# Side-chain substitutions in a minibinder against nucleoside triphosphate pyrophosphohydrolase

The target was nucleoside triphosphate pyrophosphohydrolase from Halolamina pelagica.

Target sequence: MPQLAFVGSSSTDDELLLVRRASDSGWELPGGRLEPGENPVPGLRREIDEETGLDVAVDEPVHTVAWRNDAGRDRFGVYYCCSTTDREVSLSAEHTTAEWTRPGVARRRLSDPQARGVERVMERSVSTL

Starting binder sequence: DEPEIVLRIQDITLAYINEFKKKHKAKQTINVYREGGRAVVKVTIKSESEKVIKLHEDIAADVQSKFAIKDVKISRKGNVYVLILILA

The predicted pose of the binder on its target:
Amino acid sequence: MPQLAFVGSSSTDDELLLVRRASDSGWELPGGRLEPGENPVPGLRREIDEETGLDVAVDEPVHTVAWRNDAGRDRFGVYYCCSTTDREVSLSAEHTTAEWTRPGVARRRLSDPQARGVERVMERSVSTL
Amino acid sequence: DEPEIVLRIQDITLAYINEFKKKHKAKQTINVYREGGRAVVKVTIKSESEKVIKLHEDIAADVQSKFAIKDVKISRKGNVYVLILILA
């Protein structure tokens, strides 16, 4: 199933939310995989709510990516811009930290392909993001 | 500078919490955001152990010894304990 990722900001501060994995301390964008039969927008809202407790508005898709995972399976992902008015998160046990940060910092914390996704958001929405 | 300091504070905080969890059940969330132009690190711990108060005090003392911290707030409501560190 396609993987969805959140690349969003709070309403006024041009910041992105990153979460830090408990398992390896790696940084990632919030998001996850669709369930069978699930449409992308409702699926992304569900994943973000499950991971962070945030209720987000899902806006336009801004980037697509394909890669091969460690098991050799081809994967496809779509990055969406999302927005929220509430910045405090309640994390599941999978993550230890939620950080709202500027895109430049986010890009440096993330690895590819997510770092590249943040770059594409910065390029597309220079006047607001 | 500041983003690296924030990362170091998170690492220190998690190290203390991980040692605490060897003896006590606890679940933590660290929220990092900006408020009034300052970075804020908010540590929330849910635990039945009141020893979280001392855990938060130890974290705050260690962080203050290493970094410029404008303010420290420690509070509790029920089994939820909150430490707020406001960077200078």

All structures and effects on binding described here were computed, and none was measured.

## The first strand and its surroundings

The first candidate, K27S, was expected to be a stronger binder than the starting design. Lys27, on the binder's first strand, had only grazed target Leu91, and serine made no lasting contact at all, so the contacts did not explain the gain. This candidate became the incumbent.

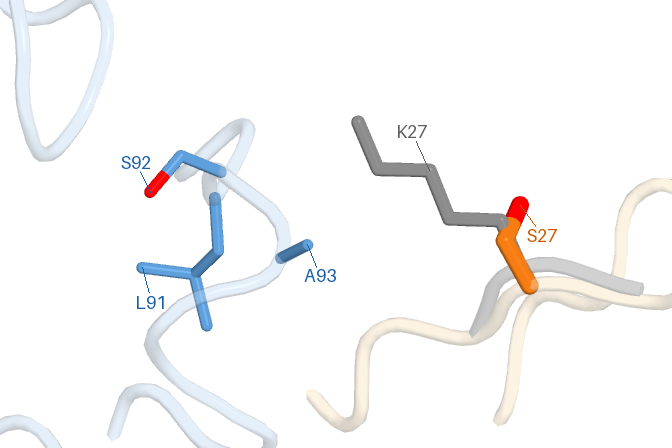
K27S near target Leu91, Ser92 and Ala93, with the old side chain in gray, the new one in orange and the target's residues in blue. These views use one predicted model apiece and draw its polar contacts as dashes; the text follows the consensus of the predictions, so the two can differ.

With V32W+K42Q, predicted binding was sharply reduced, and no reliable complex emerged. Binder Val32 had formed backbone hydrogen bonds with target Ala98 and Trp100 while resting against Glu99, and Lys42, on the binder's second strand, had formed a salt bridge with target Glu88. Either the added bulk or the lost charge could have been responsible.

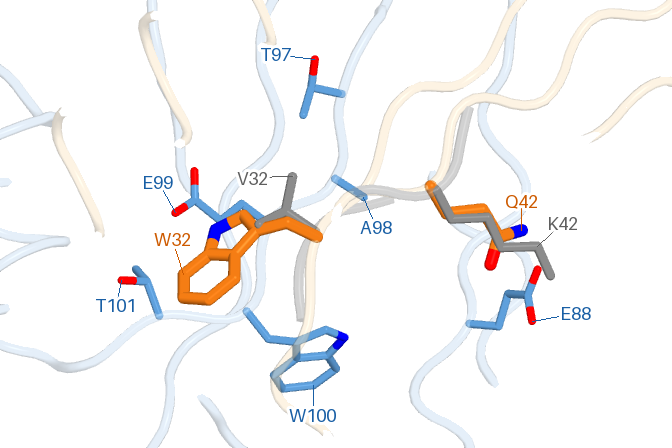
V32W+K42Q laid onto the earlier design's pose, with target Glu88, Ala98, Glu99 and Trp100.

D11F+I30M was strongly disfavored by the calculation and could not be placed with confidence. Asp11, in the binder's first helix, had formed a salt bridge with target Arg20, which phenylalanine cannot do. Binder Ile30 had paired its backbone with target Thr96 and Ala98 and lain against Thr97. The two effects could not be separated.

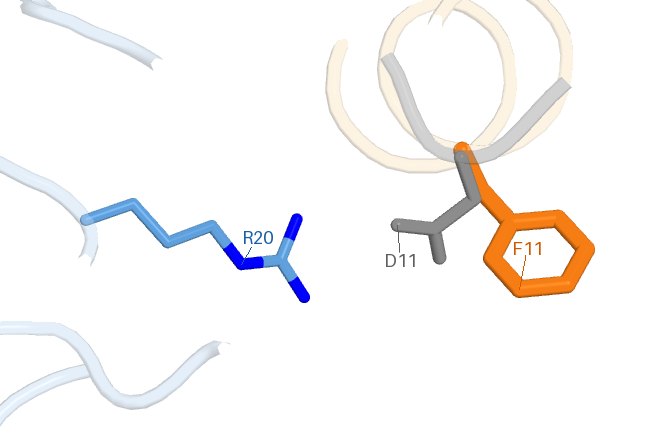
D11F beside target Arg20.

T29F brought a predicted loss. On the binder's first strand, Thr29 had leaned on target Leu91, and phenylalanine reached Ser90 as well. However, binder Gln10 lost its hydrogen bond to target Glu99, suggesting that the ring gained its extra contact by disturbing the fit elsewhere.

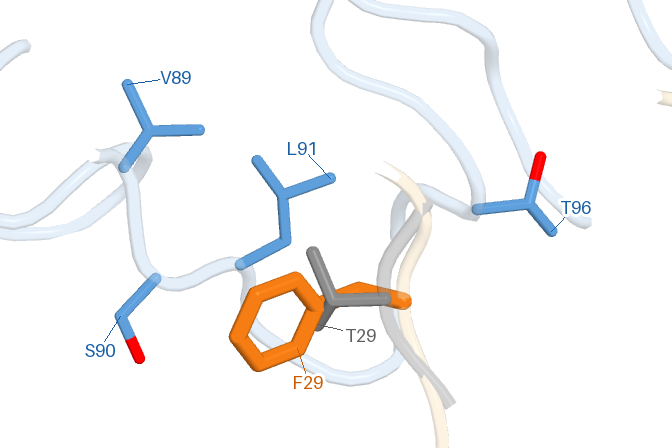
T29F with target Val89, Ser90, Leu91 and Thr96.

Under V32F, the modelled interaction became far weaker, leaving no dependable binding mode. Here the strand position next to target Ala98, Glu99 and Trp100 was changed alone. An aromatic ring was probably too large to fit where the two backbones met, which could also account for the earlier tryptophan result.

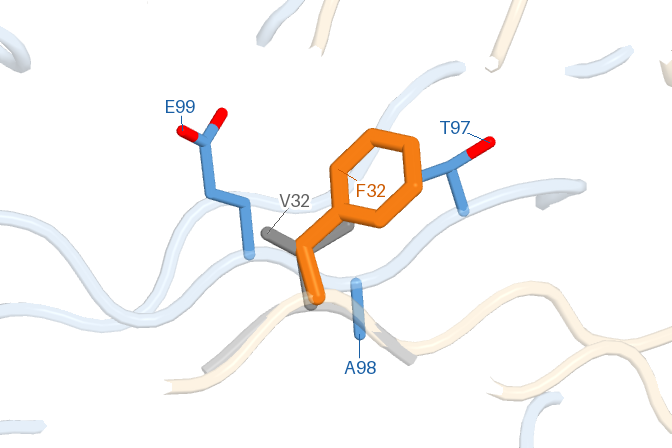
V32F with target Thr97, Ala98 and Glu99.

V32G was expected to be a much weaker binder. Glycine kept both backbone hydrogen bonds but gave up the packing against target Glu99, and binder Gln10 lost its contacts with target Trp27, Thr97 and Glu99. Backbone pairing thus seemed insufficient: a small branched side chain may have stiffened the strand and supported the helix beside it.

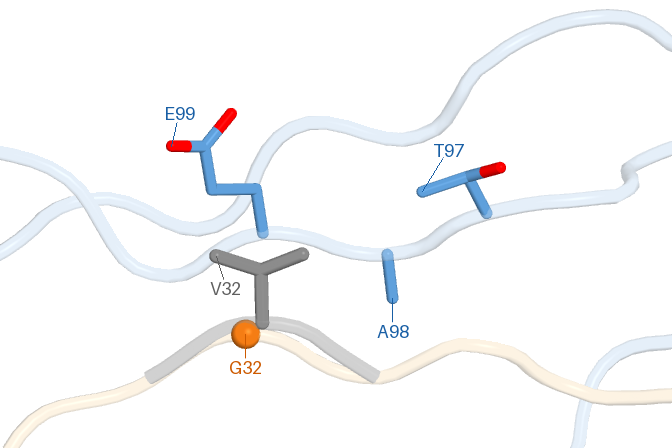
V32G with target Thr97, Ala98 and Glu99.

I30L left predicted binding essentially unchanged, and the incumbent was retained. Leucine reproduced isoleucine's backbone bonds to target Thr96 and Ala98 and its packing on Thr97, as might be expected of an equally large hydrophobic residue. Binder Gln10 let go of Thr97 at no evident net cost.

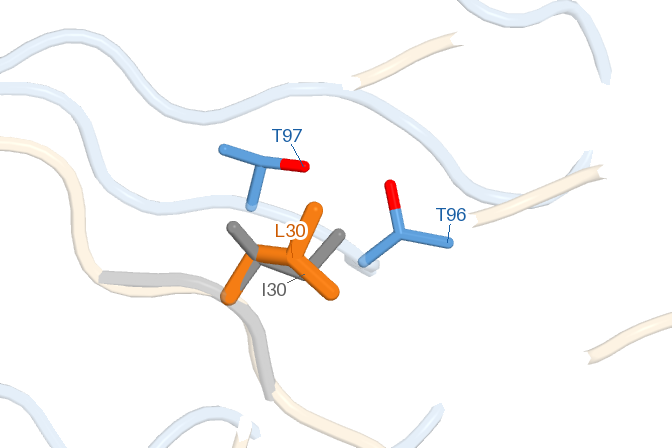
I30L with target Thr96 and Thr97.

I30V+R34E produced a large predicted loss, with no trustworthy placement of the binder. Valine shortened the side chain that had covered target Thr97. Farther along the strand, binder Arg34 had just reached target Glu15, and reversing its charge may have introduced repulsion. Neither substitution was tested alone.

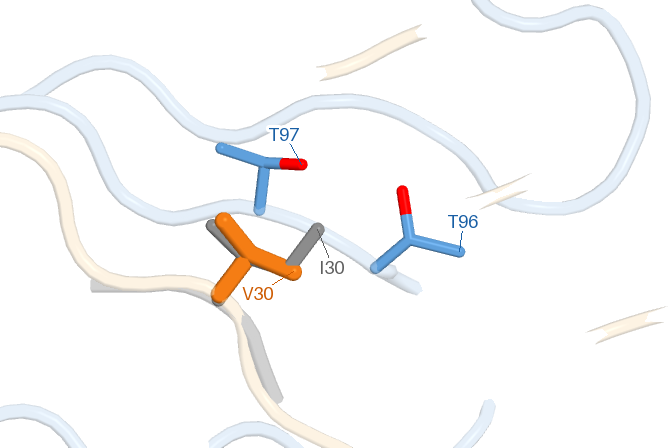
I30V with target Thr96 and Thr97.

## The first helix

The calculation strongly disfavored L7F. In the incumbent, binder Leu7 lay against target Trp27 and Arg109. Phenylalanine kept Trp27 but exchanged Arg109 for Arg20, and binder Gln10 lost its hydrogen bond to target Thr97. The rigid ring apparently fitted this space less well than an aliphatic chain.

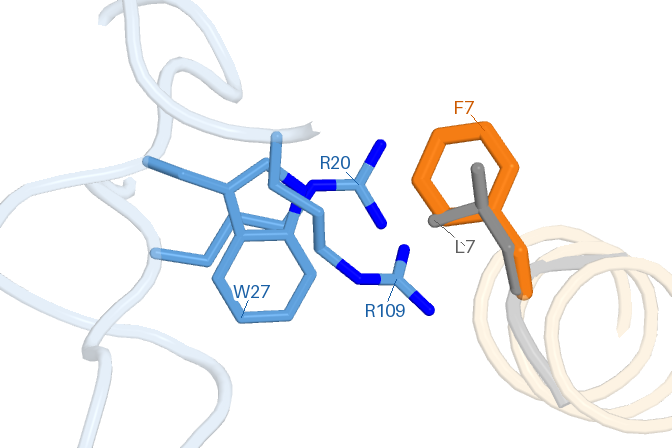
L7F among target Arg20, Trp27 and Arg109.

For V6P, predicted binding was greatly reduced. Binder Val6 had made only glancing contact with target Glu99, and proline made none that persisted. So small a change in contact hardly explained the result; more likely, proline, which lacks a backbone amide hydrogen, distorted the helix.

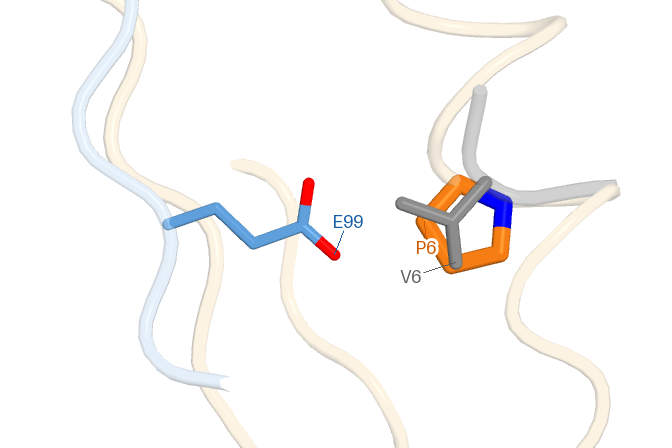
V6P near target Glu99.

L7D made the modelled interaction much weaker. Aspartate formed a salt bridge with target Arg109 but abandoned leucine's packing, including that on Trp27. Binder Pro3 also lost its backbone hydrogen bond to Arg109, and Gln10 its bond to target Glu99. The new charge pair seemed a poor substitute for nonpolar contact.

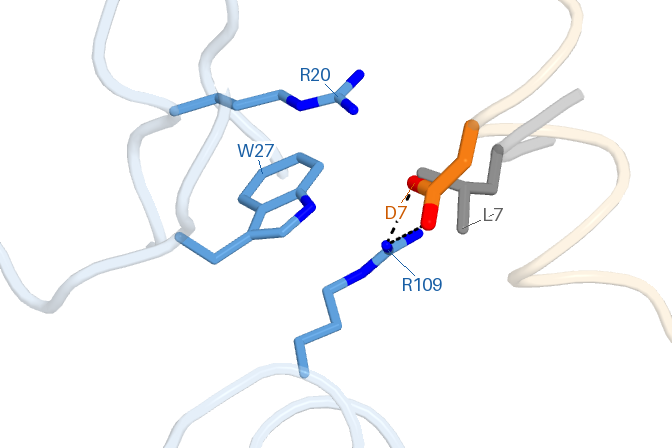
L7D among target Arg20, Trp27 and Arg109.

A large predicted loss followed L7T+L14F, for which no convincing complex was found. Threonine offered less nonpolar surface to target Trp27 and Arg109, while phenylalanine enlarged binder position 14, where leucine had rested on target Thr96. Either could have unseated the helix.

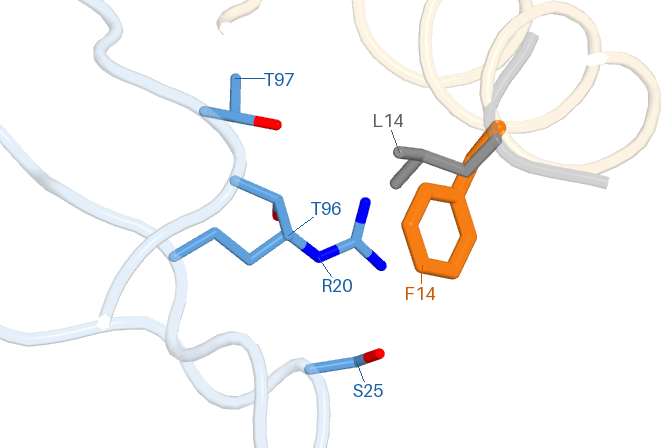
L14F with target Arg20, Ser25, Thr96 and Thr97.

P3V was expected to bind far more weakly. Near the start of the binder's helix, valine still touched target Val105, but the backbone hydrogen bond to Arg109 disappeared, as did the bond from binder Gln10 to target Thr97. Proline, often well suited to a helix's first turn, may have held the backbone in position for Arg109.

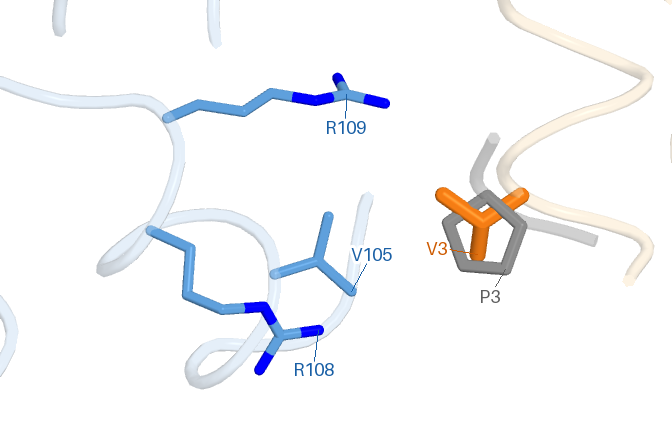
P3V with target Val105, Arg108 and Arg109.

L14Y+R34K, too, was heavily disfavored by the calculation. Binder Tyr14 still met target Thr96, and Lys34, like the arginine before it, only brushed target Glu15. The one recognizable casualty was the hydrogen bond between binder Gln10 and target Glu99. The larger ring may have shifted the helix, although the lysine could not be excluded as a cause.

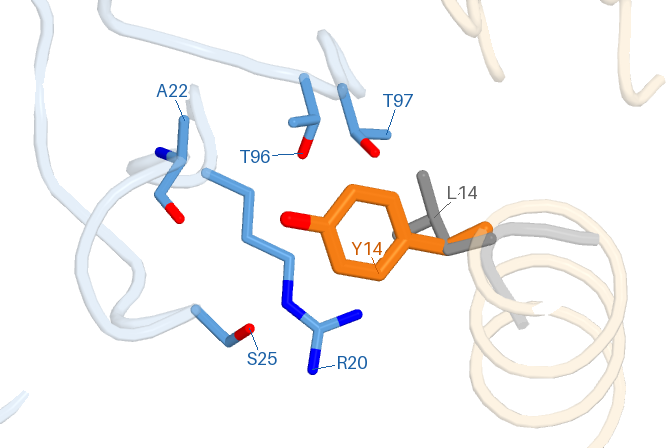
L14Y with target Arg20, Ala22, Ser25, Thr96 and Thr97.

Predicted binding fell steeply with Q10Y, and the binder's position became uncertain. Gln10 had packed against target Trp27 and Thr97 while hydrogen bonding to Thr97 and Glu99. Tyrosine was probably too bulky and rigid to replace an amide that served several neighbors at once.

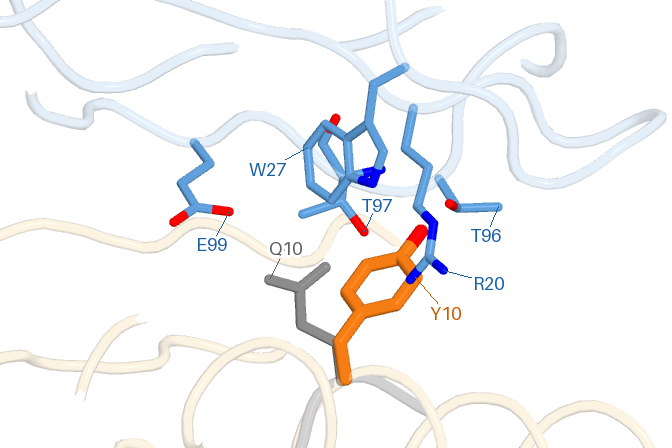
Q10Y laid onto the earlier design's pose, with target Trp27, Thr97 and Glu99.

## The strands and the adjoining helix

The candidate I30H+N31Q was expected to be a much weaker binder and yielded no reliable complex. Histidine replaced the aliphatic group against target Thr97 with a polar ring. Glutamine lengthened binder Asn31, which had hydrogen bonded to the backbone of target Val89. Their individual contributions remained unknown.

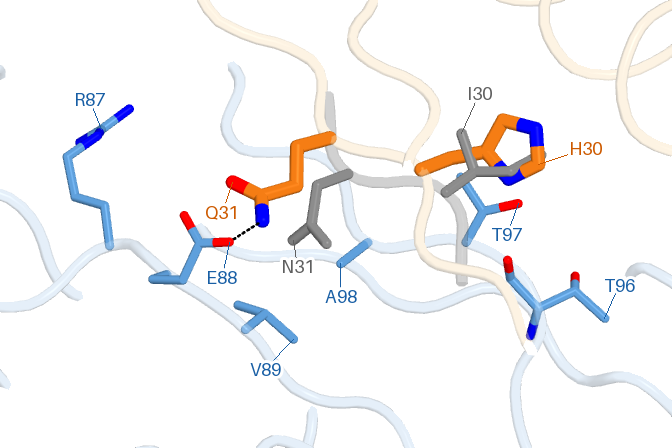
I30H+N31Q with target Val89, Thr96, Thr97 and Ala98.

With Y33N+K42Y, the modelled interaction weakened drastically, and no binding mode could be trusted. Binder Tyr33, on the first strand, had lightly touched target Arg87 and Trp100, and Lys42 had paired with target Glu88. Both candidates that removed this salt bridge suffered large predicted losses, but each carried a second substitution, so its importance was only suggested.

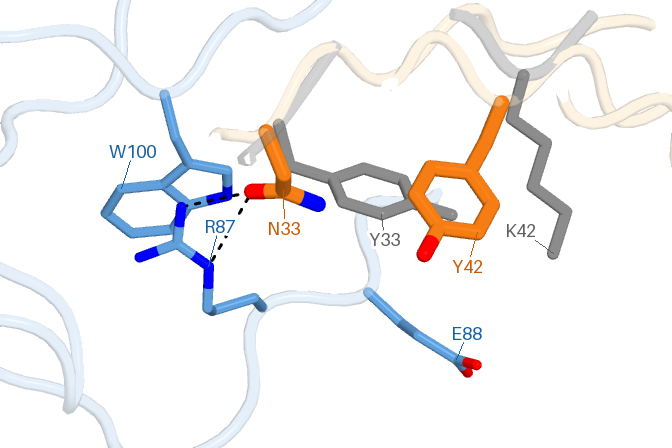
Y33N+K42Y with target Arg87, Glu88 and Trp100.

L7M+V32T improved predicted binding and became the incumbent. Methionine, flexible and nonpolar, preserved the helix's packing on target Trp27 and Arg109. Threonine, close to valine in shape, kept the backbone bonds to target Ala98 and Trp100, though not the packing on Glu99. Binder Asn31 moved its hydrogen bond from the backbone of target Val89 to that of Arg87 and now lay against Val89, while binder Gln10 lost its bond to target Thr97. Neither substitution could be credited alone.

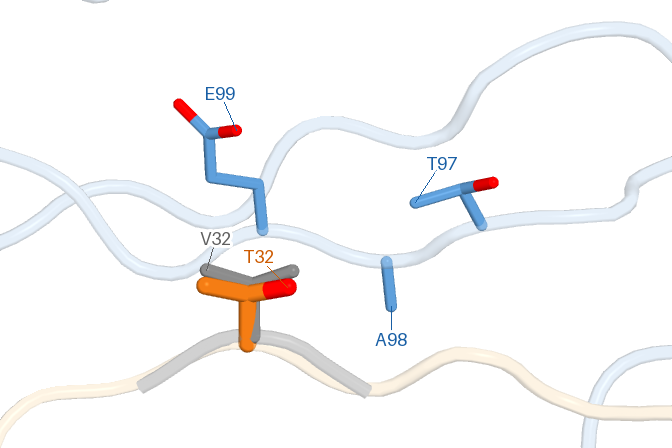
V32T with target Thr97, Ala98 and Glu99.

N31L was favored by the calculation over that incumbent and replaced it. On the binder's first strand, leucine surrendered asparagine's hydrogen bond to target Arg87 but packed against both Val89 and Ala98. Binder Arg34 also lost a backbone hydrogen bond to Arg87. Covering the two nonpolar target residues apparently outweighed both losses.

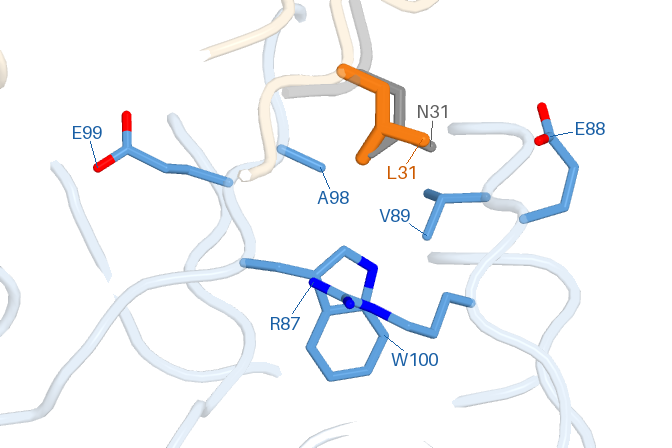
N31L with target Arg87, Val89 and Ala98.

## The assembled interface

The best design carried K27S+L7M+V32T+N31L and was expected to be a far stronger binder than the starting design.

Its sequence was: DEPEIVMRIQDITLAYINEFKKKHKASQTILTYREGGRAVVKVTIKSESEKVIKLHEDIAADVQSKFAIKDVKISRKGNVYVLILILA

In its confidently predicted complex, binder Thr32 also hydrogen bonded to target Glu99, and Met7 packed mainly against target Arg109. Binder Thr29 contacted target Val89 and Leu91, Tyr33 rested on target Trp100, and Asp1 formed a salt bridge with target Arg108.

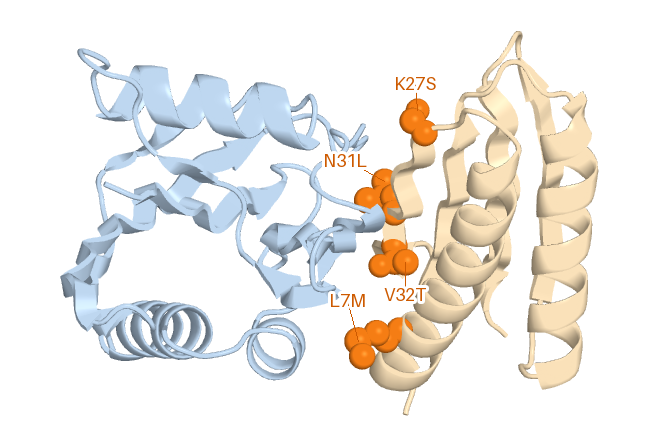
The whole final complex, with the target in pale blue, the binder in pale orange and the side chains that differ from the start as orange spheres.

## What the target wants from a binder

The predictions favored a binder strand paired, through positions 30 and 32, with the backbone of target Thr96, Ala98 and Trp100. Position 30 accepted isoleucine or leucine against target Thr97, and position 31 preferred leucine to asparagine against target Val89 and Ala98. Position 32 suited a small branched residue, valine or threonine, rather than glycine or an aromatic ring. Threonine was preferred to phenylalanine at 29, and serine to lysine at 27.

On the binder's helix, the predictions favored proline at 3, leucine or methionine at 7, and glutamine at 10. Every candidate that lost the bond from Gln10 to target Glu99 was disfavored, whereas its bond to Thr97 appeared dispensable. Binder Leu14 and the salt bridges from Asp11 to target Arg20 and from Lys42 to target Glu88 seemed worth keeping, although they were changed only in paired substitutions.

The calculations argued against proline at binder position 6, a negative charge at 7 and, most consistently, added aromatic bulk: every candidate that introduced phenylalanine, tyrosine or tryptophan was expected to be a weaker binder.